# Reading a minibinder's interface with a SixA phosphatase

The starting design is an 82-residue helical minibinder that rests its second and third helices against a SixA phosphatase family protein from an unclassified Streptomyces. Every structure and outcome here is a computed prediction, not a laboratory measurement.

Target sequence: MSMTSRRLVLVRHAKAEQDGTVDHVRPLTGPGGTEAAAAGRWLAGSGIAIDLALVSTALRTRDTWELMARELPGLPTTVYEERLYEASLSTTLALVNEAPDDLRTLLLVGHNPSIHALADALTGEADGDARLRMNQAGFPTGAITVLTSEDAWTSLEYGTATLRSYWTPHS

Starting design: SKEEIIEAFAEIMKDFLEDAEKYIKEAAAAKDPKKVKRKLRLYKTLFDQAVFYYDKYIPDPDDPELADEFVQAIKDLIKALA

Structure prediction before any mutation:
């Protein structure tokens, strides 16, 4: 990987229960656990090494990351970030812009619509059919995008990244 | 109600298009074409998001997650115009 290239991995939490529980602590469903594990296996198979995982404080995002991370060869440094919970697009980008400049690969586990919006807004160019697939399916639970940019984290901006991969546990 | 949400959405999108035209004209007068393009990408994304989540919400208006996602997409659009 180039010393100047940055990689952003965006993950939407896996499927969560929707019933009468306080939103912040809605747990994953059984199928949600399966989605999260599959996401972890995909990430492990990609060969991407995560320098920092920035994960929303909601139970569903924390549990998604914990299940994903069990599939990785080592546990990445993980920060649980309250500002990712119910973040707007602009707040989510601001959090990415705060990433330490020496990080090569930053992973976020967040929520729709902001995680979907950030993936879309950052994408200038896309490899293969990744943009078409995201346009058609959106950002379903457990989905992952991998974006790259030559910009420093503080300079990452709308339209300046390349969408390298779009993956979902839902075929 | 579904009808009330659709009417509110239509009004918000009308206001957005009117304000976006103003901002696009102002950005087009700017000296920096890259800044103009980035602003246009932001507006395109937020508009597309609003449409995408509208299309998912309308067939299933009782799904609280879809409703919350649609409302948040609208809030992001309003925030971008402020």
């Amino acid at each position: 990987m180039s010393m100047t290239s940055r990689r952003l991995v965006l993950v939407r939490h896996a499927k969560a229960e929707q019933d009468g529980t306080v939103d912040h602590v809605r747990p994953l469903t059984g199928p949600g656990g399966t989605e999260a594990a599959a996401a972890g296996r995909w990430l492990a198979g990609s060969g991407i090494a995560i320098d920092l995982a920035l994960v929303s404080t909601a139970l569903r995002t924390r549990d998604t990351w914990e299940l994903m991370a069990r599939e990785l060869p080592g546990l990445p440094t993980t920060v649980y970030e309250e500002r990712l919970y119910e973040a707007s697009l602009s707040t989510t980008l601001a959090l990415v812009n705060e990433a330490p400049d020496d990080l090569r690969t930053l992973l976020l586990v967040g929520h729709n619509p902001s995680i979907h919006a950030l993936a879309d807004a950052l994408t200038g160019e896309a490899d293969g059919d990744a943009r078409l697939r995201m346009n058609q399916a959106g950002f379903p639970t457990g989905a992952i995008t991998v974006l790259t940019s030559e910009d420093a984290w503080t300079s990452l901006e709308y339209g300046t990244a390349t969408l390298r991969s779009y993956w979902t546990p839902h075929s | 109600s579904k009808e009330e949400i659709i009417e509110a959405f239509a009004e918000i999108m009308k206001d957005f298009l009117e304000d976006a035209e103003k901002y696009i004209k102002e950005a087009a007068a700017a000296k920096d074409p890259k800044k103009v393009k980035r602003k246009l990408r932001l507006y395109k994304t937020l508009f597309d998001q609003a449409v995408f989540y509208y299309d998912k919400y309308i067939p299933d208006p009782d799904d609280p997650e879809l409703a919350d996602e649609f409302v948040q997409a609208i809030k992001d659009l309003i925030k971008a115009l402020a």

Binder helix 2 lies across the target helix that runs through Pro113, His116 and Asp120, and reaches the target loop around Tyr158. Binder helix 3 meets target Arg12, Pro113, Ser88 and Ser90. Each mutant is made from the best design so far and compared with it. Residues belong to the binder unless marked as the target's.

## Mutant 1

Q: Glu69, on helix 3, forms a salt bridge with target Arg12 and lies against target Asn112 and Pro113. What does asparagine in place of Glu69 do?

A: Predicted binding is greatly reduced, so the starting design stays. The mutant cannot be placed reliably on the target. A shorter, neutral side chain probably forfeits an important pairing with the arginine.

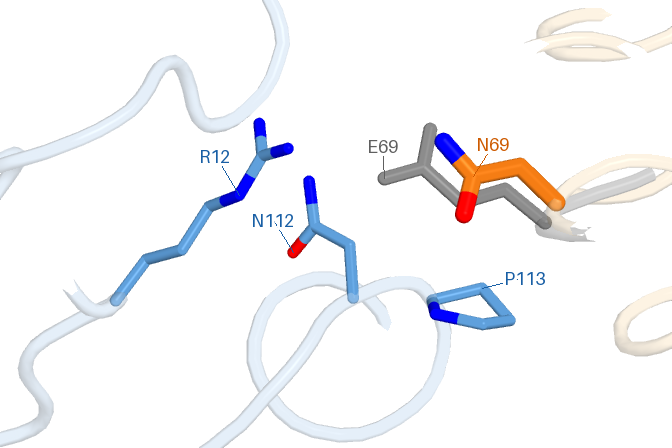
Asparagine (orange) in place of Glu69 (gray), with target Arg12, Asn112 and Pro113 (blue). Dashes in these pictures mark polar contacts in a single prediction; only those that persist from model to model count as bonds in the text.

## Mutant 2

Q: Leu42, on helix 2, rests against target Tyr158. How does methionine in place of Leu42 fare?

A: It is predicted to be harmless, but offers no clear gain and is not kept. Methionine touches the same tyrosine, suggesting that either nonpolar chain can cover the ring.

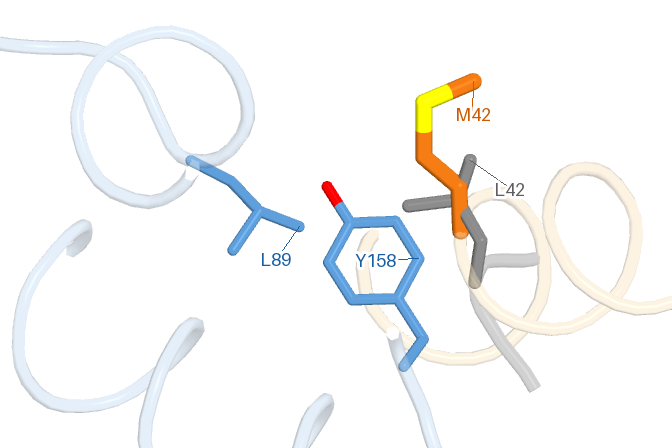
Methionine in place of Leu42, with target Leu89 and Tyr158.

## Mutant 3

Q: Gln49, on helix 2, touches target His116 and Ala117 and hydrogen-bonds to the former. What follows from histidine in place of Gln49?

A: The mutant is predicted to bind better and becomes the best design so far. His49 touches both neighbours, but its hydrogen bond goes to target Asp120, which loses its bond with binder Thr45. The ring may suit this spot by offering both a flat packing surface and a donor for the carboxylate.

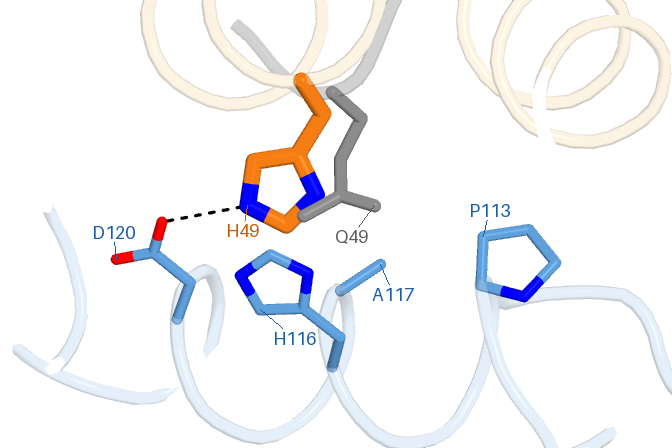
Histidine in place of Gln49, with target His116, Ala117 and Asp120.

## Mutant 4

Q: Gln72, on helix 3, leans on target Pro113. What happens with methionine in place of Gln72?

A: The modelled interface improves, and Met72 is carried forward. It spans target Pro113 and Glu86, while binder Ala73 also meets the proline. A flexible, nonpolar chain plausibly covers the proline ring better than an amide does.

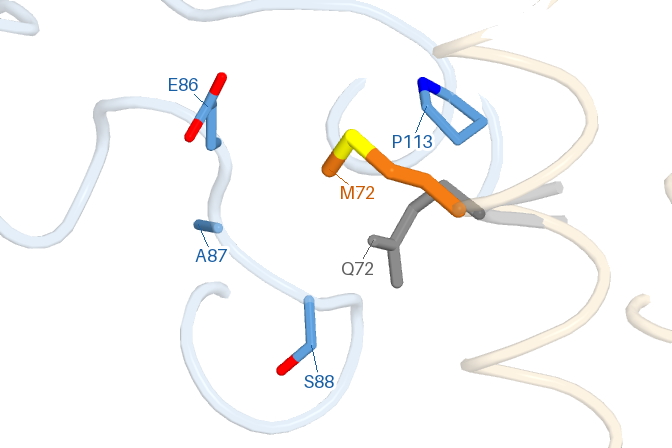
Methionine in place of Gln72, with target Glu86 and Pro113.

## Mutant 5

Q: Lys79, on helix 3, hydrogen-bonds to target Ser88 and Ser90. Does glutamate in place of Lys79 matter?

A: Predicted binding is essentially unchanged, and the substitution is not adopted here. Glutamate bonds only to target Ser90. A serine hydroxyl can donate or accept hydrogen bonds, which may explain why either charge fits.

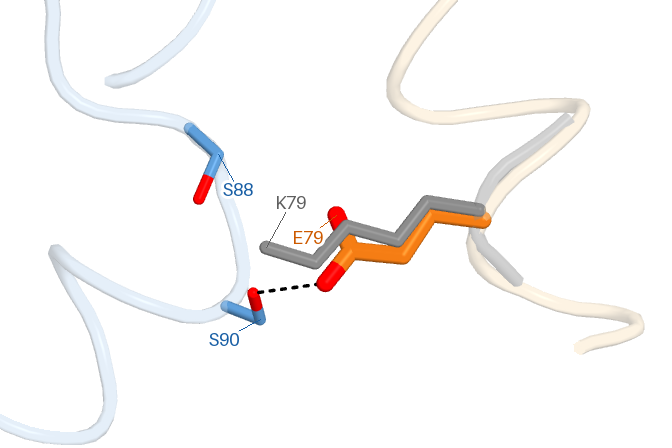
Glutamate in place of Lys79, with target Ser88 and Ser90.

## Mutant 6

Q: On helix 2, Arg41 touches target Ala121 and Tyr158 near the like-charged target Arg131, and Leu42 shares the tyrosine. What about serine in place of Arg41 with phenylalanine in place of Leu42?

A: The pair is predicted to weaken binding greatly and is dropped. Ser41 has no lasting target contact, though Phe42 reaches target Leu89, Ala121 and Tyr158. Binder Arg38 also stops packing against target Glu157. Lost reach at 41, extra bulk at 42 or both could be responsible.

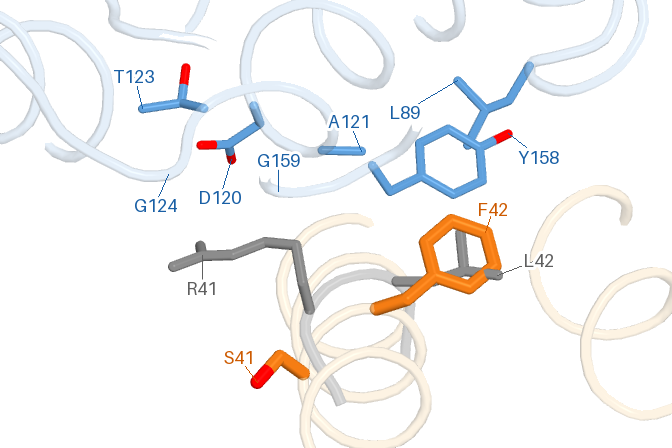
Serine in place of Arg41 and phenylalanine in place of Leu42, with target Leu89, Ala121 and Tyr158.

## Mutant 7

Q: Asp76, on helix 3, touches target Ser88 and Leu89 and hydrogen-bonds to the leucine's backbone. What does asparagine in place of Asp76 change?

A: Predicted binding stays about level, so Asp76 remains. Asparagine keeps the backbone bond and adds one to target Ser114, while binder Arg38 loses its salt bridge to target Glu157. Hydrogen bonding seems to matter more than charge at 76.

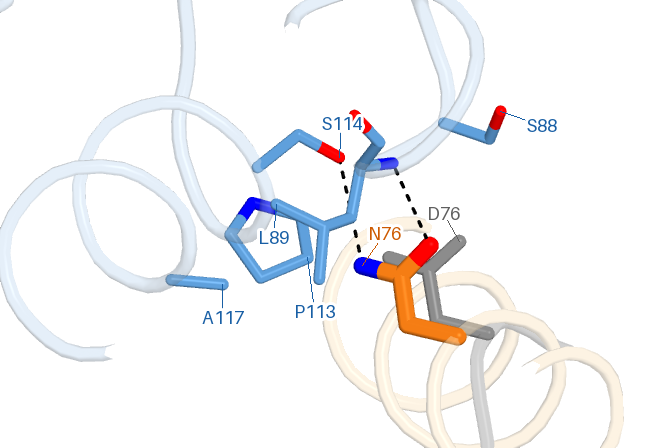
Asparagine in place of Asp76, with target Ser88, Leu89 and Ser114.

## Mutant 8

Q: Thr45, on helix 2, sits against target Asp120 and Ala121, while Lys79 bonds to target Ser88 and Ser90. How does isoleucine in place of Thr45 fare alongside glutamate in place of Lys79?

A: This mutant is predicted to bind worse and is set aside. Ile45 touches only target Asp120, and Glu79 bonds to target Ser90. Since Glu79 alone made little difference, suspicion falls on isoleucine, a larger, nonpolar group beside a carboxylate.

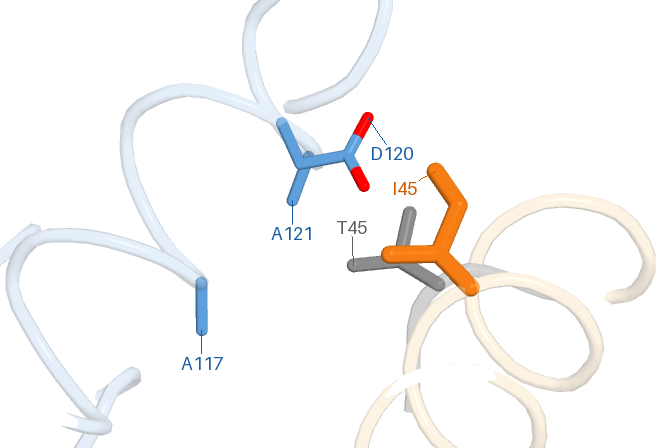
Isoleucine in place of Thr45, with target Ala117, Asp120 and Ala121.

## Mutant 9

Q: Leu42 meets target Tyr158, and Glu69 pairs with target Arg12. What comes of isoleucine in place of Leu42 plus valine in place of Glu69?

A: The modelled interface deteriorates sharply, and neither is kept. Ile42 still meets the tyrosine and Val69 touches target Asn112 and Pro113, but the salt bridge is gone, as is that between binder Glu65 and target Arg26. Lost charge pairing would fit mutant 1, although the two substitutions are not separated.

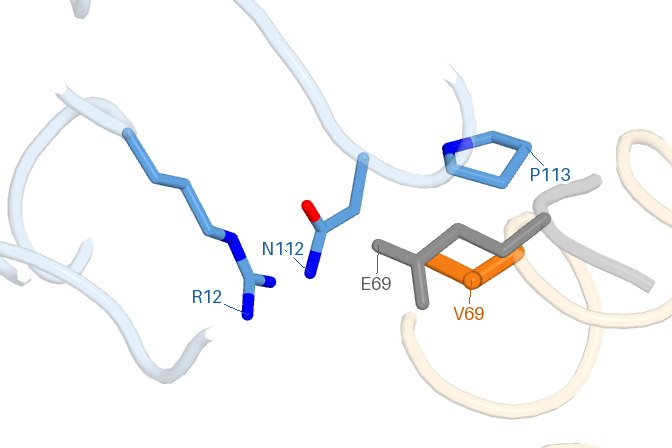
Valine in place of Glu69, with target Arg12, Asn112 and Pro113.

## Mutant 10

Q: Pro33, on helix 2, has no persistent target contact, while Lys79 bonds to target Ser88 and Ser90. What about aspartate in place of Pro33 with glutamate in place of Lys79?

A: Predicted binding is improved, and both join the best design so far. Glu79 bonds to target Ser90, Asp33 finds no steady partner, and binder Leu46 leaves target Leu89. These contacts do not explain the gain. Given mutant 5, Asp33 probably contributes, alone or together with Glu79.

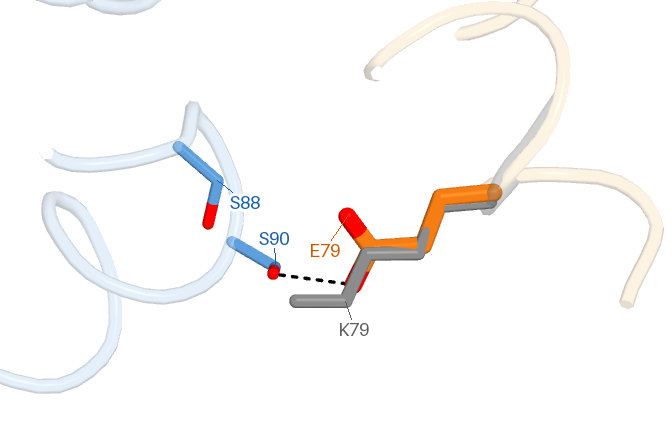
Glutamate in place of Lys79, with target Ser88 and Ser90.

## Mutant 11

Q: Ala27, on helix 1, lies away from the target. What is the effect of leucine in place of Ala27?

A: It is predicted to be harmful and is dropped. Leucine also stays off the target, but Arg41 loses contact with target Ala121, and His49 no longer packs against target Asp120. The added bulk may shift the binder's helices.

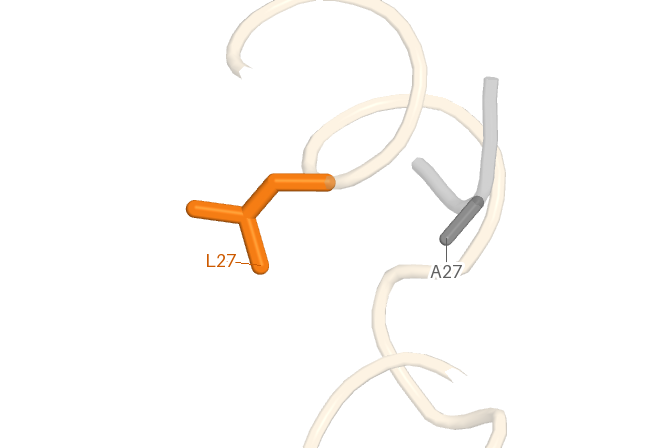
Leucine in place of Ala27, with the old binder overlaid on the new pose and no target residue nearby.

## Mutant 12

Q: Binder Ile12, also on helix 1, makes no regular target contact. How does serine in place of Ile12 fare?

A: The mutant is predicted to bind far worse, so isoleucine stays. Serine does not engage the target either. Arg41 slips from target Ala121 and Gly159, and Asp76 from target Ser88. Removing a large hydrophobic side chain may loosen the core that supports the binding face.

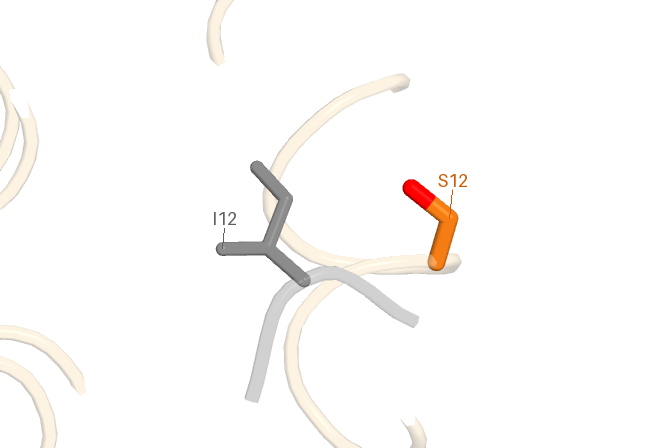
Serine in place of Ile12, with the old binder overlaid on the new pose and no target residue nearby.

## Mutant 13

Q: Val51 is on helix 2 but has no steady target partner. What does isoleucine in place of Val51 do?

A: Predicted binding is about the same, and valine is retained. Ile51 likewise lacks a partner, though Leu46 regains target Leu89. This modest enlargement probably leaves the fold undisturbed.

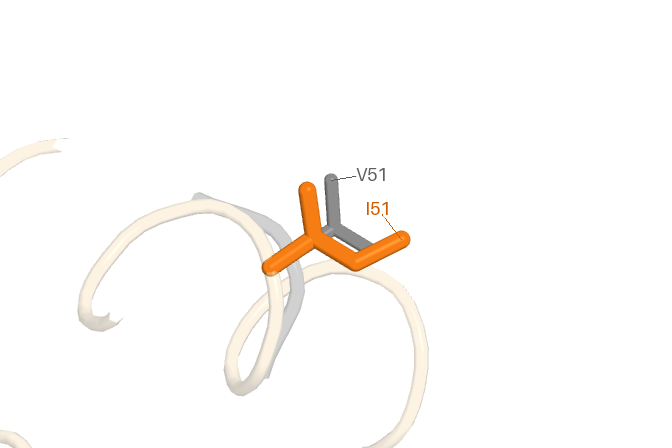
Isoleucine in place of Val51, with no target residue close enough to show.

## Mutant 14

Q: Ala73, on helix 3, touches target Pro113. What happens with arginine in place of Ala73?

A: It is predicted to be very harmful and is discarded. Arg73 touches the proline and hydrogen-bonds to its backbone, but Arg38 and Glu65 lose their salt bridges to target Glu157 and Arg26, respectively. Making room for the long chain may displace the binder.

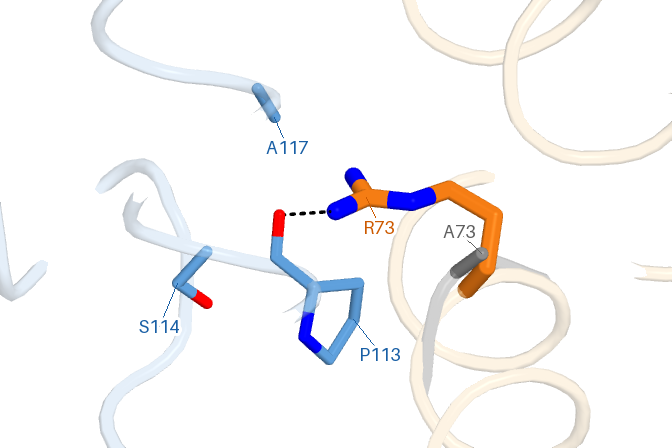
Arginine in place of Ala73, with target Pro113, Ser114 and Ala117.

## Mutant 15

Q: Arg41 now forms a salt bridge with target Asp120 and touches target Ala121, Tyr158 and Gly159, still near target Arg131. What about isoleucine in place of Arg41?

A: The substitution is predicted to be roughly neutral and is not carried forward. Ile41 keeps target Ala121 and Tyr158. Packing may be this position's main job, or relief from charge repulsion may offset the lost salt bridge.

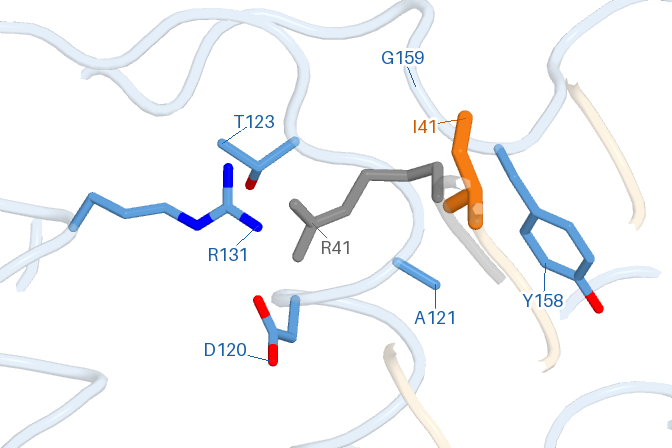
Isoleucine in place of Arg41, with target Asp120, Ala121, Arg131 and Tyr158.

## Mutant 16

Q: Ala73 rests on target Pro113, and Glu79 bonds to target Ser90. What follows from valine in place of Ala73 with alanine in place of Glu79?

A: Predicted binding is reduced, and both are dropped. Val73 still meets the proline, but Ala79 makes no lasting contact. Crowding at 73 and the missing hydrogen bond at 79 are both plausible causes.

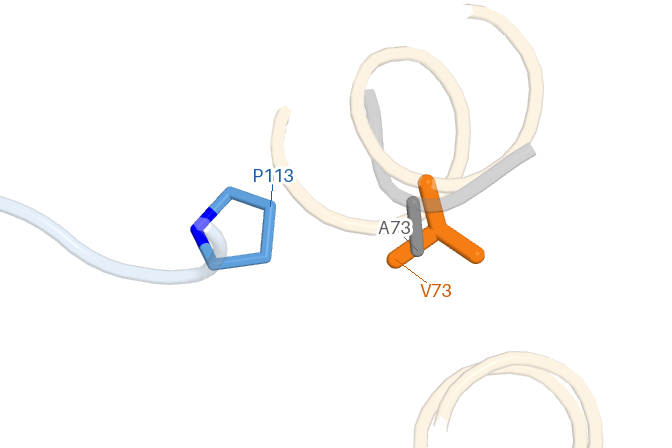
Valine in place of Ala73, with target Pro113.

## Mutant 17

Q: Glu65, on helix 3, pairs with target Arg26, while Glu79 bonds to target Ser90. How does lysine in place of Glu65 fare with isoleucine in place of Glu79?

A: Together they are predicted to weaken binding severely, and neither is kept. Lys65 brings positive charge near target Arg12 and Arg26, and Ile79 only grazes target Ser88 and Ser90. Repulsion probably contributes, but so may the lost hydrogen bond.

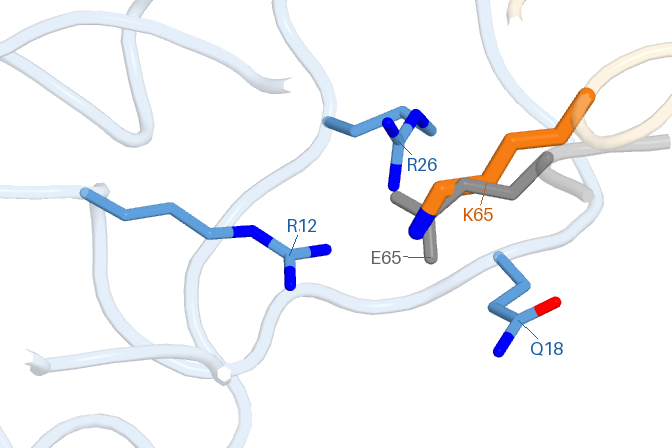
Lysine in place of Glu65, with target Arg12, Gln18 and Arg26.

## Mutant 18

Q: Arg38, on helix 2, lies along target Glu157 and Tyr158, forming a salt bridge with the glutamate. What does tryptophan in place of Arg38 do?

A: The modelled interface deteriorates greatly, so arginine stays. Trp38 touches target Glu157 and Thr160 but gives up the salt bridge and the tyrosine. A rigid, neutral ring seems a poor substitute for a flexible, positive chain here.

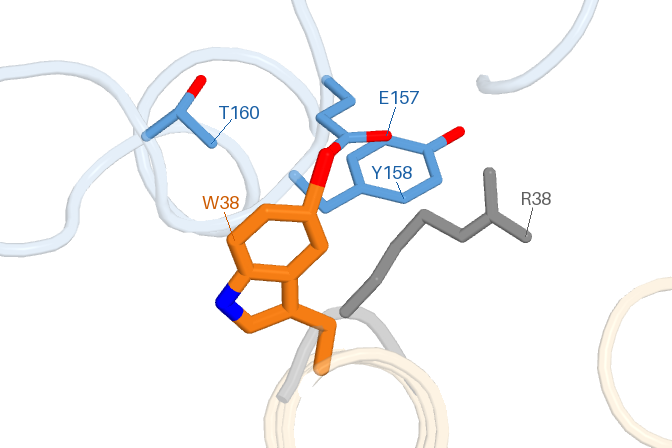
Tryptophan in place of Arg38, with target Glu157, Tyr158 and Thr160.

## The resulting design

The best design overall is mutant 10, which is predicted to bind far better than the start. It carries aspartate in place of Pro33, histidine in place of Gln49, methionine in place of Gln72 and glutamate in place of Lys79.

Final sequence: SKEEIIEAFAEIMKDFLEDAEKYIKEAAAAKDDKKVKRKLRLYKTLFDHAVFYYDKYIPDPDDPELADEFVMAIKDLIEALA

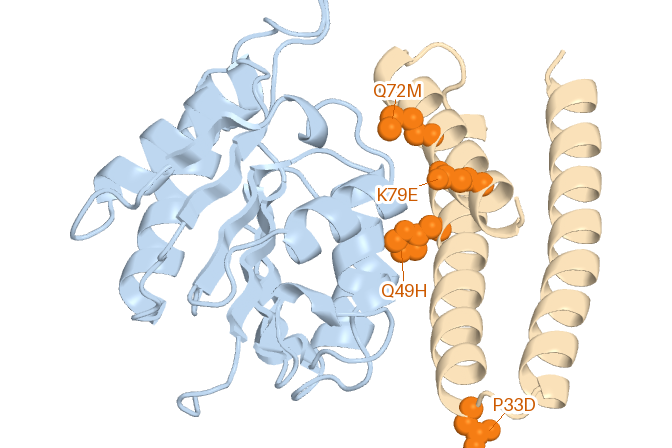
The final complex, with the target pale blue, the binder pale orange and the side chains that differ from the start as orange spheres.

## What this target wants from a binder

On helix 3, the predictions favor glutamates at 65 and 69 facing target Arg26 and Arg12, with methionine at 72 and a small alanine at 73 against target Pro113. Positions 76 and 79 appear to need hydrogen-bonding groups more than a particular charge.

On helix 2, they favor arginine at 38 for target Glu157, and threonine at 45 and histidine at 49 beside target Asp120. Arginine or isoleucine at 41 and leucine or methionine at 42 can cover target Tyr158. Binder Phe52 and Tyr53 lie against target His116, but were never varied. Away from the interface, the predictions favor keeping Ile12 and Ala27, and having Asp33 in combination with Glu79.

The changes to avoid, on these predictions, are removing the charge at 38 or 69, putting arginine at 73, shrinking Ile12 to serine and enlarging Ala27 to leucine. Lysine at 65, isoleucine at 45, valine at 73, nonpolar residues at 79, and serine at 41 with phenylalanine at 42 also deserve caution, though they appear only in double mutants.